Ranking variants of a nanobody against XisI

The target is XisI, a bacterial protein. Its modelled binding site spans loops, strands and helices, with a strongly acidic stretch alongside a hydrophobic patch of leucines and valines.

Target sequence: MEKIVTCYQTCIKRVLSAYQELNTEWSKVELIFDDEHRHYMAYRVGWFKHKRIHFCLVHIDICDDMVIIQANNTEDLIDENLITQGIPSDKICLGLLPPDVRKSVGWANQTG

Starting nanobody sequence: ELQLVESGGGLVQAGGSLTVSCAASGFLIRNAYMGWSRQAPGKERELVAMINIRGTITYADTVEGRFTISRDNAKNTLYLQMNSLKPEDTAMYYCVAIAKRRVGSGLQEGVYWGQGTQVTVSG

The two are predicted to dock like this:
Amino acid sequence: MEKIVTCYQTCIKRVLSAYQELNTEWSKVELIFDDEHRHYMAYRVGWFKHKRIHFCLVHIDICDDMVIIQANNTEDLIDENLITQGIPSDKICLGLLPPDVRKSVGWANQTG
Amino acid sequence: ELQLVESGGGLVQAGGSLTVSCAASGFLIRNAYMGWSRQAPGKERELVAMINIRGTITYADTVEGRFTISRDNAKNTLYLQMNSLKPEDTAMYYCVAIAKRRVGSGLQEGVYWGQGTQVTVSG
Repeated sequence: MEKIVTCYQTCIKRVLSAYQELNTEWSKVELIFDDEHRHYMAYRVGWFKHKRIHFCLVHIDICDDMVIIQANNTEDLIDENLITQGIPSDKICLGLLPPDVRKSVGWANQTG
Repeated sequence: ELQLVESGGGLVQAGGSLTVSCAASGFLIRNAYMGWSRQAPGKERELVAMINIRGTITYADTVEGRFTISRDNAKNTLYLQMNSLKPEDTAMYYCVAIAKRRVGSGLQEGVYWGQGTQVTVSG
């Protein structure tokens, strides 16, 4: 429902916003929030000497009423951080698993 | 190099029991989401059990109550105890991990599969 998705968006933004404080001398964290298409990302961007720093820290999508963790390249347990913010555990799935594989464990209506 | 090696498959009579194992190397299973999937001939691969880093377990409805996933962090080995086996449980059983490895100055999460161990349930 729309109120549930708005709640999920708020929870996701709170979790990802914590990464803005992880700037280093050589890099910063850039947040990308696309509410229209329900994509939420944190990237690390910078330079260490002449080596380019540019990679995804976290990528979370909302698909239907499910929260899909597409990438977690941090040391944190993003699913647990989302649960702590109020997203039910049965509404979170791991996007690295193929959709047909995810369906076999009762994660119904999962896409993408 | 991350590797998953399954073992313990075989032929078993309907109603019987079998345990399959997955030895992991190149990472610590306590730091990964671990699971078991299976693929029967002509069918798509399906996840049957998964255990997260904190030990929370999820089962497919088709195996709940009959299968038990567990891990031995000291041996870095994942197990699937299969009881009350049915002919429809016949499949190649694959270990799967979602694990992070160090890449340069960062981390990269990936999915890793074993080569599988065959379980055949007769009768």

All structures here, and all verdicts on whether binding rises, falls or holds, are computed rather than measured.

At the start, the binder's CDR3 loop lies along target N72 to D76 and reaches L94, L96 and L97. CDR1 and CDR2 meet target L77, D79 and E80, while the framework covers target D100 to V105. Each mutant is made from the incumbent, the best design so far, and its mutations carry forward only if it ranks higher.

We begin with G to L at position 110 in CDR3, where glycine grazes target L96. Once this mutation is made, the binder is predicted to grip about as tightly as the incumbent does. Leucine also only grazes L96, so its bulk apparently adds little.

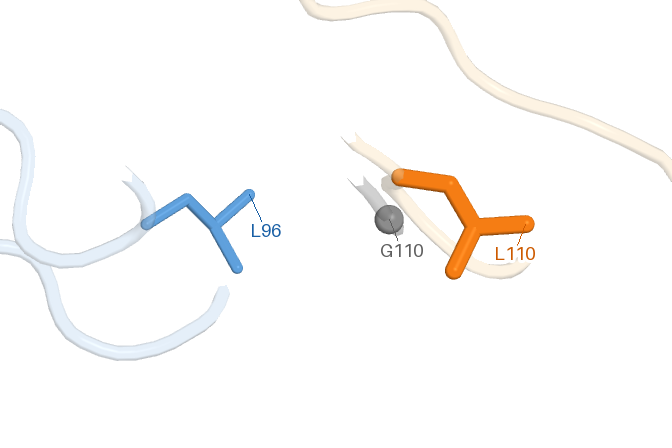
G to L at position 110 near target L96, with the old residue gray, the new one orange and target residues blue. These views use one predicted model apiece and draw its polar contacts as dashes; the text counts only contacts that most of the models share.

Binder E109 rests against target N72 and L96 and hydrogen bonds to N73 and the backbone of N72. The mutant with E to K at position 109 is compared with the incumbent, and its predicted binding is far worse. No reliable bound structure emerges, so the cause is uncertain, though lysine may fit this spot poorly.

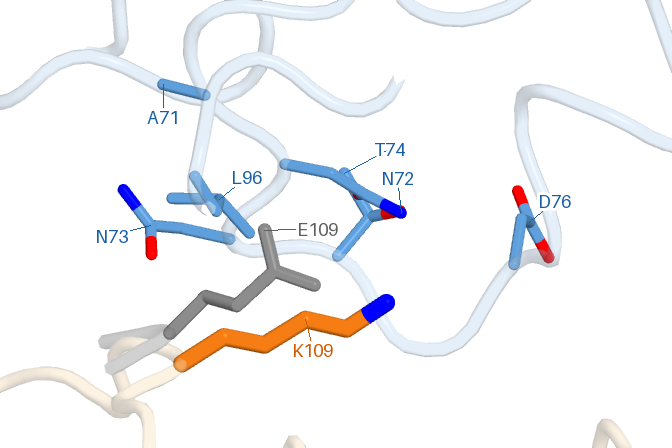
E to K at position 109, with target N72, N73 and L96.

The binder is altered by R to K at position 54 in CDR2, where arginine forms a salt bridge with target E80. Its predicted grip stays about as it was. Lysine makes the same bridge, as expected when one long, positive side chain replaces another.

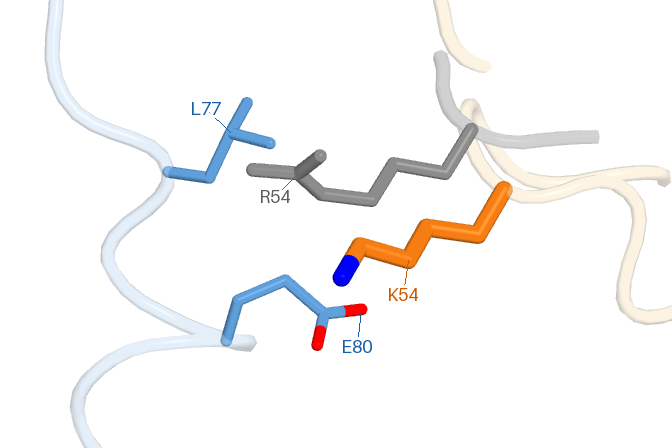
R to K at position 54, with target L77 and E80.

In CDR3, L107 lies against target N73, T74 and E75. With L to H at position 107, the modelled association seems to deteriorate. The mutant cannot be placed on the target with confidence; perhaps a flat, polar ring fits this loop less well than leucine.

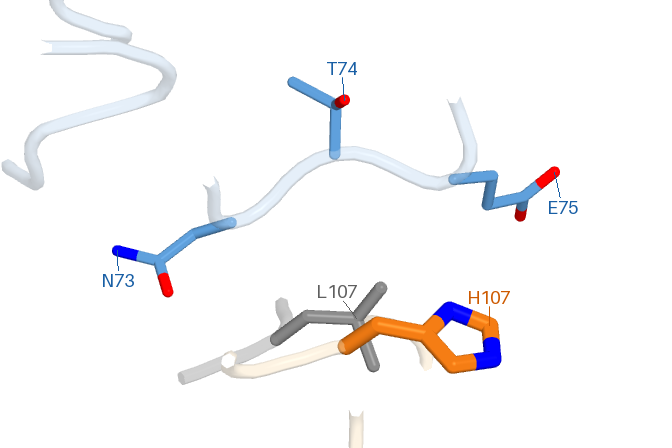
L to H at position 107, with target N73, T74 and E75.

One mutant combines N to D at position 52 with R to P at position 102. Binder N52 has no stable contact, while R102 forms a salt bridge with target E75. Compared with the incumbent, the pair produces roughly equivalent predicted binding. Proline loses the bridge, and the new aspartate sits near the like-charged target D79. The contacts do not explain this tolerance, but the bridge appears dispensable.

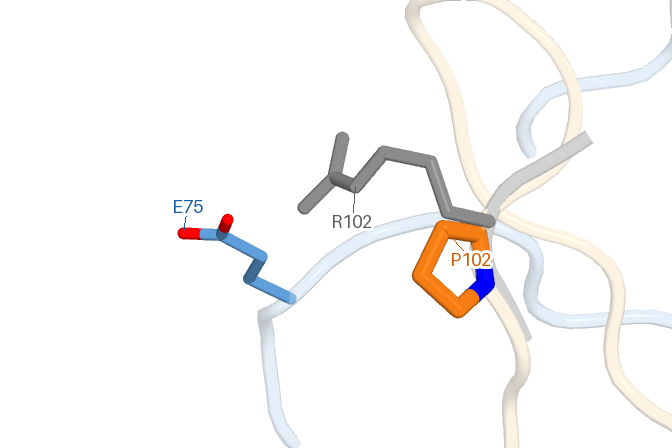
R to P at position 102, with target E75.

Binder I53 in CDR2 leans on target L77. Relative to the incumbent, I to P at position 53 is predicted to favor complex formation, and this mutant takes over. Proline keeps the L77 contact. Binder Y33 now reaches L77 too, binder N52 hydrogen bonds to target E80, and binder T58 meets target W107. Proline restricts the backbone, so it may hold CDR2 in a shape that positions its neighbors better.

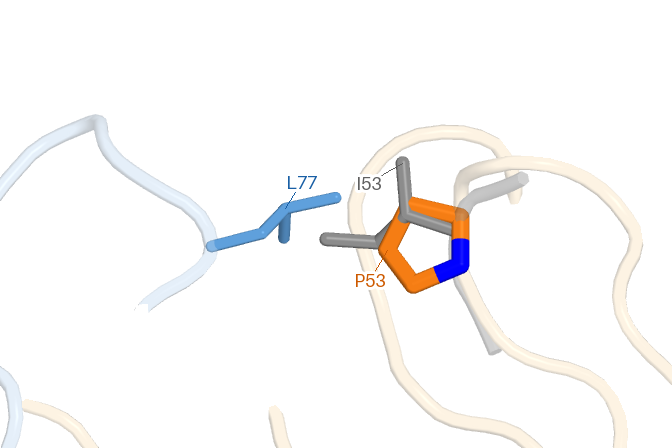
I to P at position 53, with target L77.

Next come R to S at position 54 and I to L at position 57. The arginine touches target L77 and pairs with E80, while the isoleucine brushes target A108 and Q110. Once both mutations are made, the binder is expected to grip about as tightly as the incumbent. Serine hydrogen bonds to E80, perhaps standing in for the salt bridge, and leucine stays peripheral.

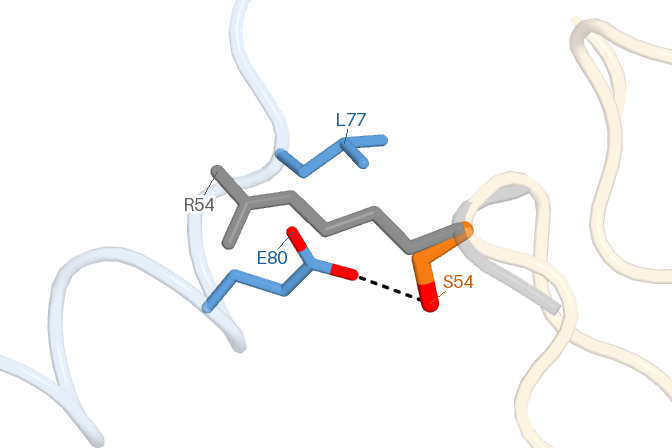
R to S at position 54, with target L77 and E80.

Binder N52 hydrogen bonds to target E80, and binder G106 has no lasting contact. The mutant with N to K at position 52 and G to H at position 106 is weighed against the incumbent. Its predicted binding is far better, and both mutations are kept. Lysine forms a salt bridge with target D79, and histidine settles against target F55. Matching charge and added contact could each help, and this mutant alone cannot separate them.

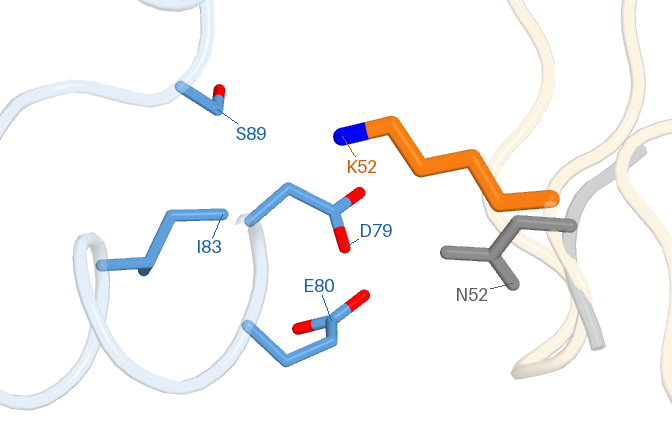
N to K at position 52, with target D79, E80 and I83.

The binder is now altered by K to E at position 100 in CDR3, where lysine touches target T74 and hydrogen bonds to the backbone of T74 and D76. Its predicted grip is greatly loosened. Glutamate only skims target N72, T74 and E75. It cannot donate hydrogen bonds to backbone carbonyls, and this acidic loop probably repels it.

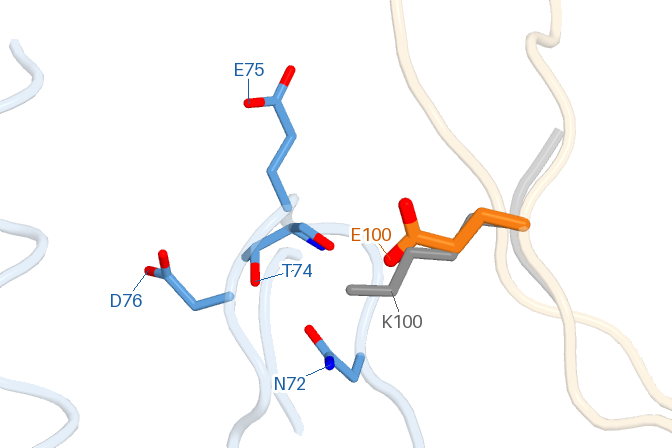
K to E at position 100, with target N72, T74, E75 and D76.

Binder V111 in CDR3 has only a glancing contact with target L96. With V to L at position 111, the modelled association seems to improve, making this mutant the incumbent. Leucine rests on target P98, which suggests that its extra reach covers hydrophobic surface that valine misses.

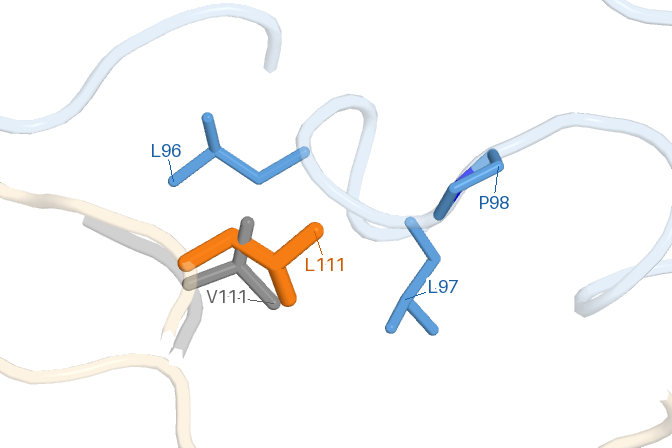
V to L at position 111, with target L96, L97 and P98.

Binder K100 still hydrogen bonds to the backbone of target T74 and D76. K to S at position 100 produces looser predicted binding than the incumbent's. Serine makes only faint contact with target N72. Since a neutral residue also does worse, the lysine probably contributes useful bonds and charge of its own.

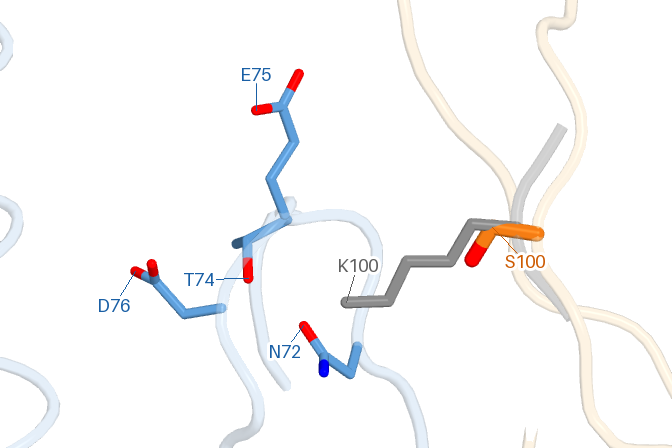
K to S at position 100, with target N72, T74, E75 and D76.

G to D at position 110 replaces the glycine that grazes target L96. Relative to the incumbent, it seems to leave modelled complex formation unaffected. Aspartate hardly engages L96 either, consistent with a position at the edge of the interface.

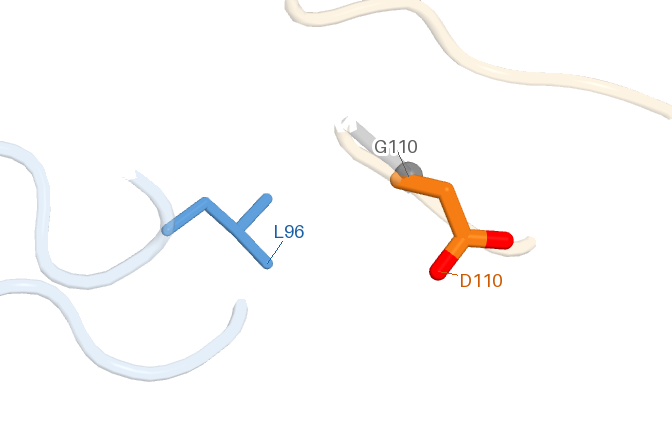
G to D at position 110, with target L96.

Another mutant pairs G to Y at position 110, beside target L96, with L to V at position 111, where leucine contacts target P98. Once both are made, the binder is predicted to grip more loosely than the incumbent. Tyrosine merely brushes L96, and valine loses P98. Valine has already ranked below leucine on its own, so it is the likelier cause, although tyrosine may contribute.

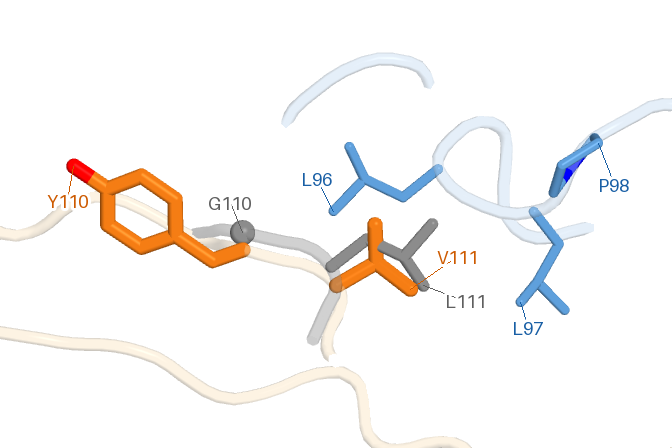
G to Y at position 110 and L to V at position 111, with target L96, L97 and P98.

Binder K52 holds a salt bridge to target D79. The mutant with K to S at position 52 is set against the incumbent, and its computed binding is worse. Serine finds no consistent partner, presumably because it lacks both lysine's length and its charge.

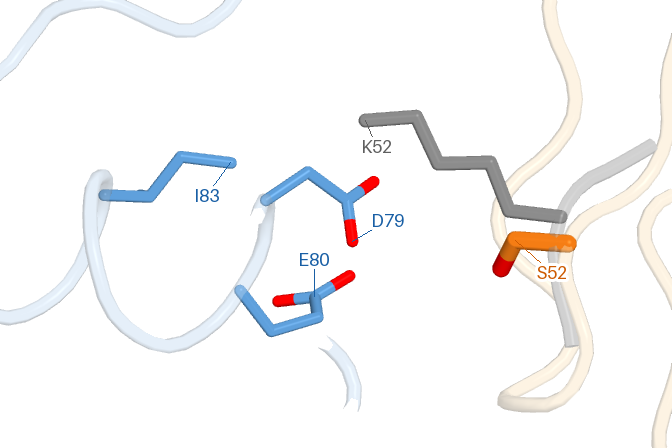
K to S at position 52, with target D79, E80 and I83.

The binder is altered by H to N at position 106, where histidine lies against target F55. Its predicted grip is essentially unchanged. Asparagine also contacts F55, so an aromatic ring appears unnecessary. Whether either improves on glycine is not tested in isolation.

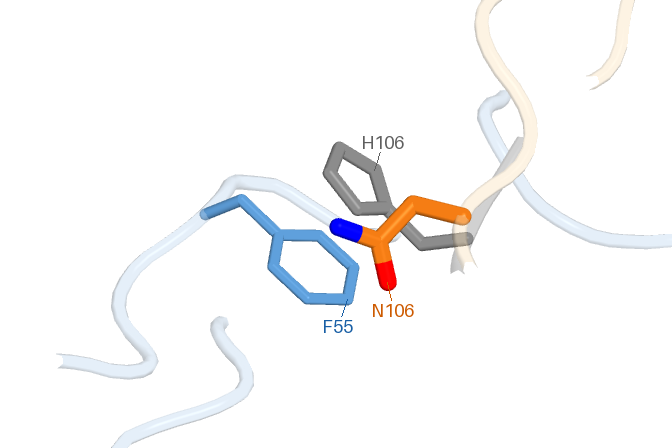
H to N at position 106, with target F55.

K to N at position 52 puts the starting residue in place of the lysine paired with target D79. With this mutation, the modelled association seems to deteriorate. Asparagine hydrogen bonds to target E80 again, but the salt bridge goes, as does the contact of binder M50 with target L97. Because binder H106 stays in place, this comparison shows that lysine has a predicted benefit of its own, probably through that bridge.

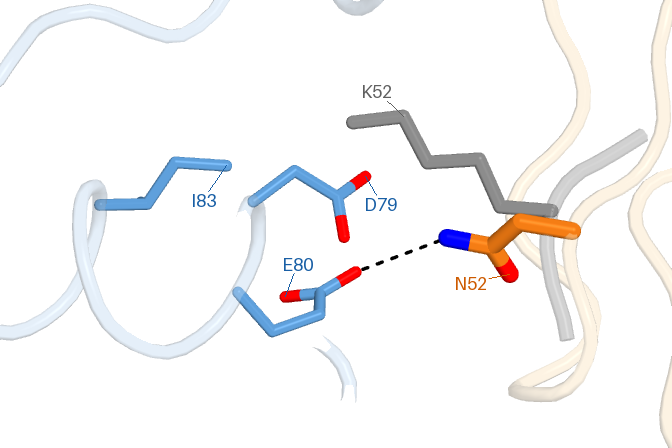
K to N at position 52, with target D79, E80 and I83.

Binder E109 sits against target N72 and L96, with a backbone hydrogen bond to N73. Compared with the incumbent, E to Q at position 109 produces about equivalent predicted binding. Glutamine preserves all these contacts. The earlier lysine result therefore probably reflects lysine's shape or positive charge more than any need for an acid.

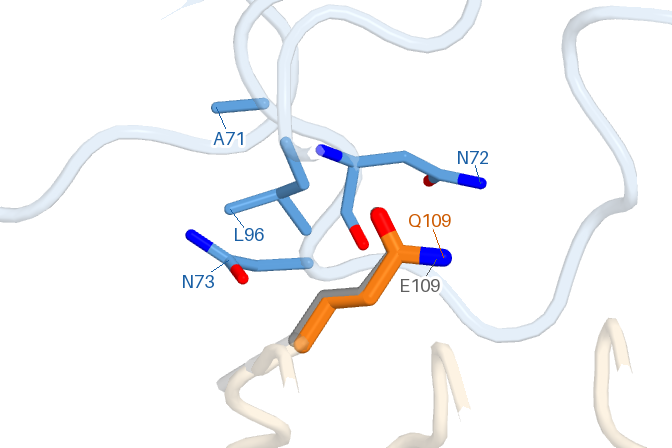
E to Q at position 109, with target N72, N73 and L96.

Binder Y59 in CDR2 only just reaches target V105. Relative to the incumbent, Y to H at position 59 is predicted to leave complex formation much as it is. Histidine is equally marginal, so there is probably little interaction to gain or lose.

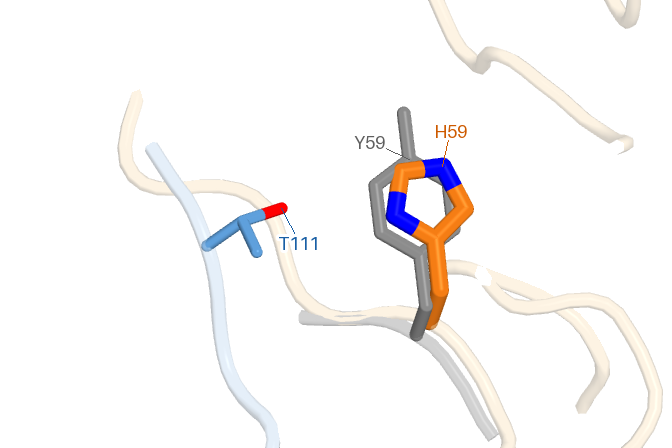
Y to H at position 59, with target T111.

The best design overall carries N to K at position 52, I to P at position 53, G to H at position 106 and V to L at position 111. Its predicted binding is far better than the starting design's, and its interface is modelled with confidence.

Final nanobody sequence: ELQLVESGGGLVQAGGSLTVSCAASGFLIRNAYMGWSRQAPGKERELVAMIKPRGTITYADTVEGRFTISRDNAKNTLYLQMNSLKPEDTAMYYCVAIAKRRVGSHLQEGLYWGQGTQVTVSG

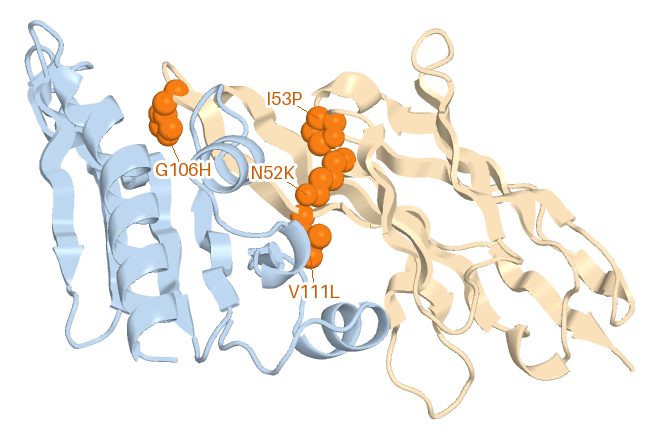
The final complex, with the target pale blue, the binder pale orange and the side chains that differ from the start as orange spheres.

Along the target's acidic stretch, the predictions favor precisely placed lysines: binder K100 for the backbone of target T74 and D76, and binder K52 for target D79, with proline beside it at 53. Not every salt bridge counts equally, since binder R54 and R102 are each replaced in double mutants without evident cost.

The predictions also favor leucine at binder 111 to reach target P98, leucine over histidine at binder 107, and glutamate or glutamine at binder 109. Histidine or asparagine at binder 106 can meet target F55. Binder Y33, L47, M50, I98 and W113 cover the target's hydrophobic patch from L94 to V105, although no mutant tests them, while binder 59 and 110 tolerate the single mutations tried. The binder residues to avoid are, above all, glutamate at 100 and lysine at 109, followed by serine at 100, serine or asparagine at 52, histidine at 107 and valine at 111.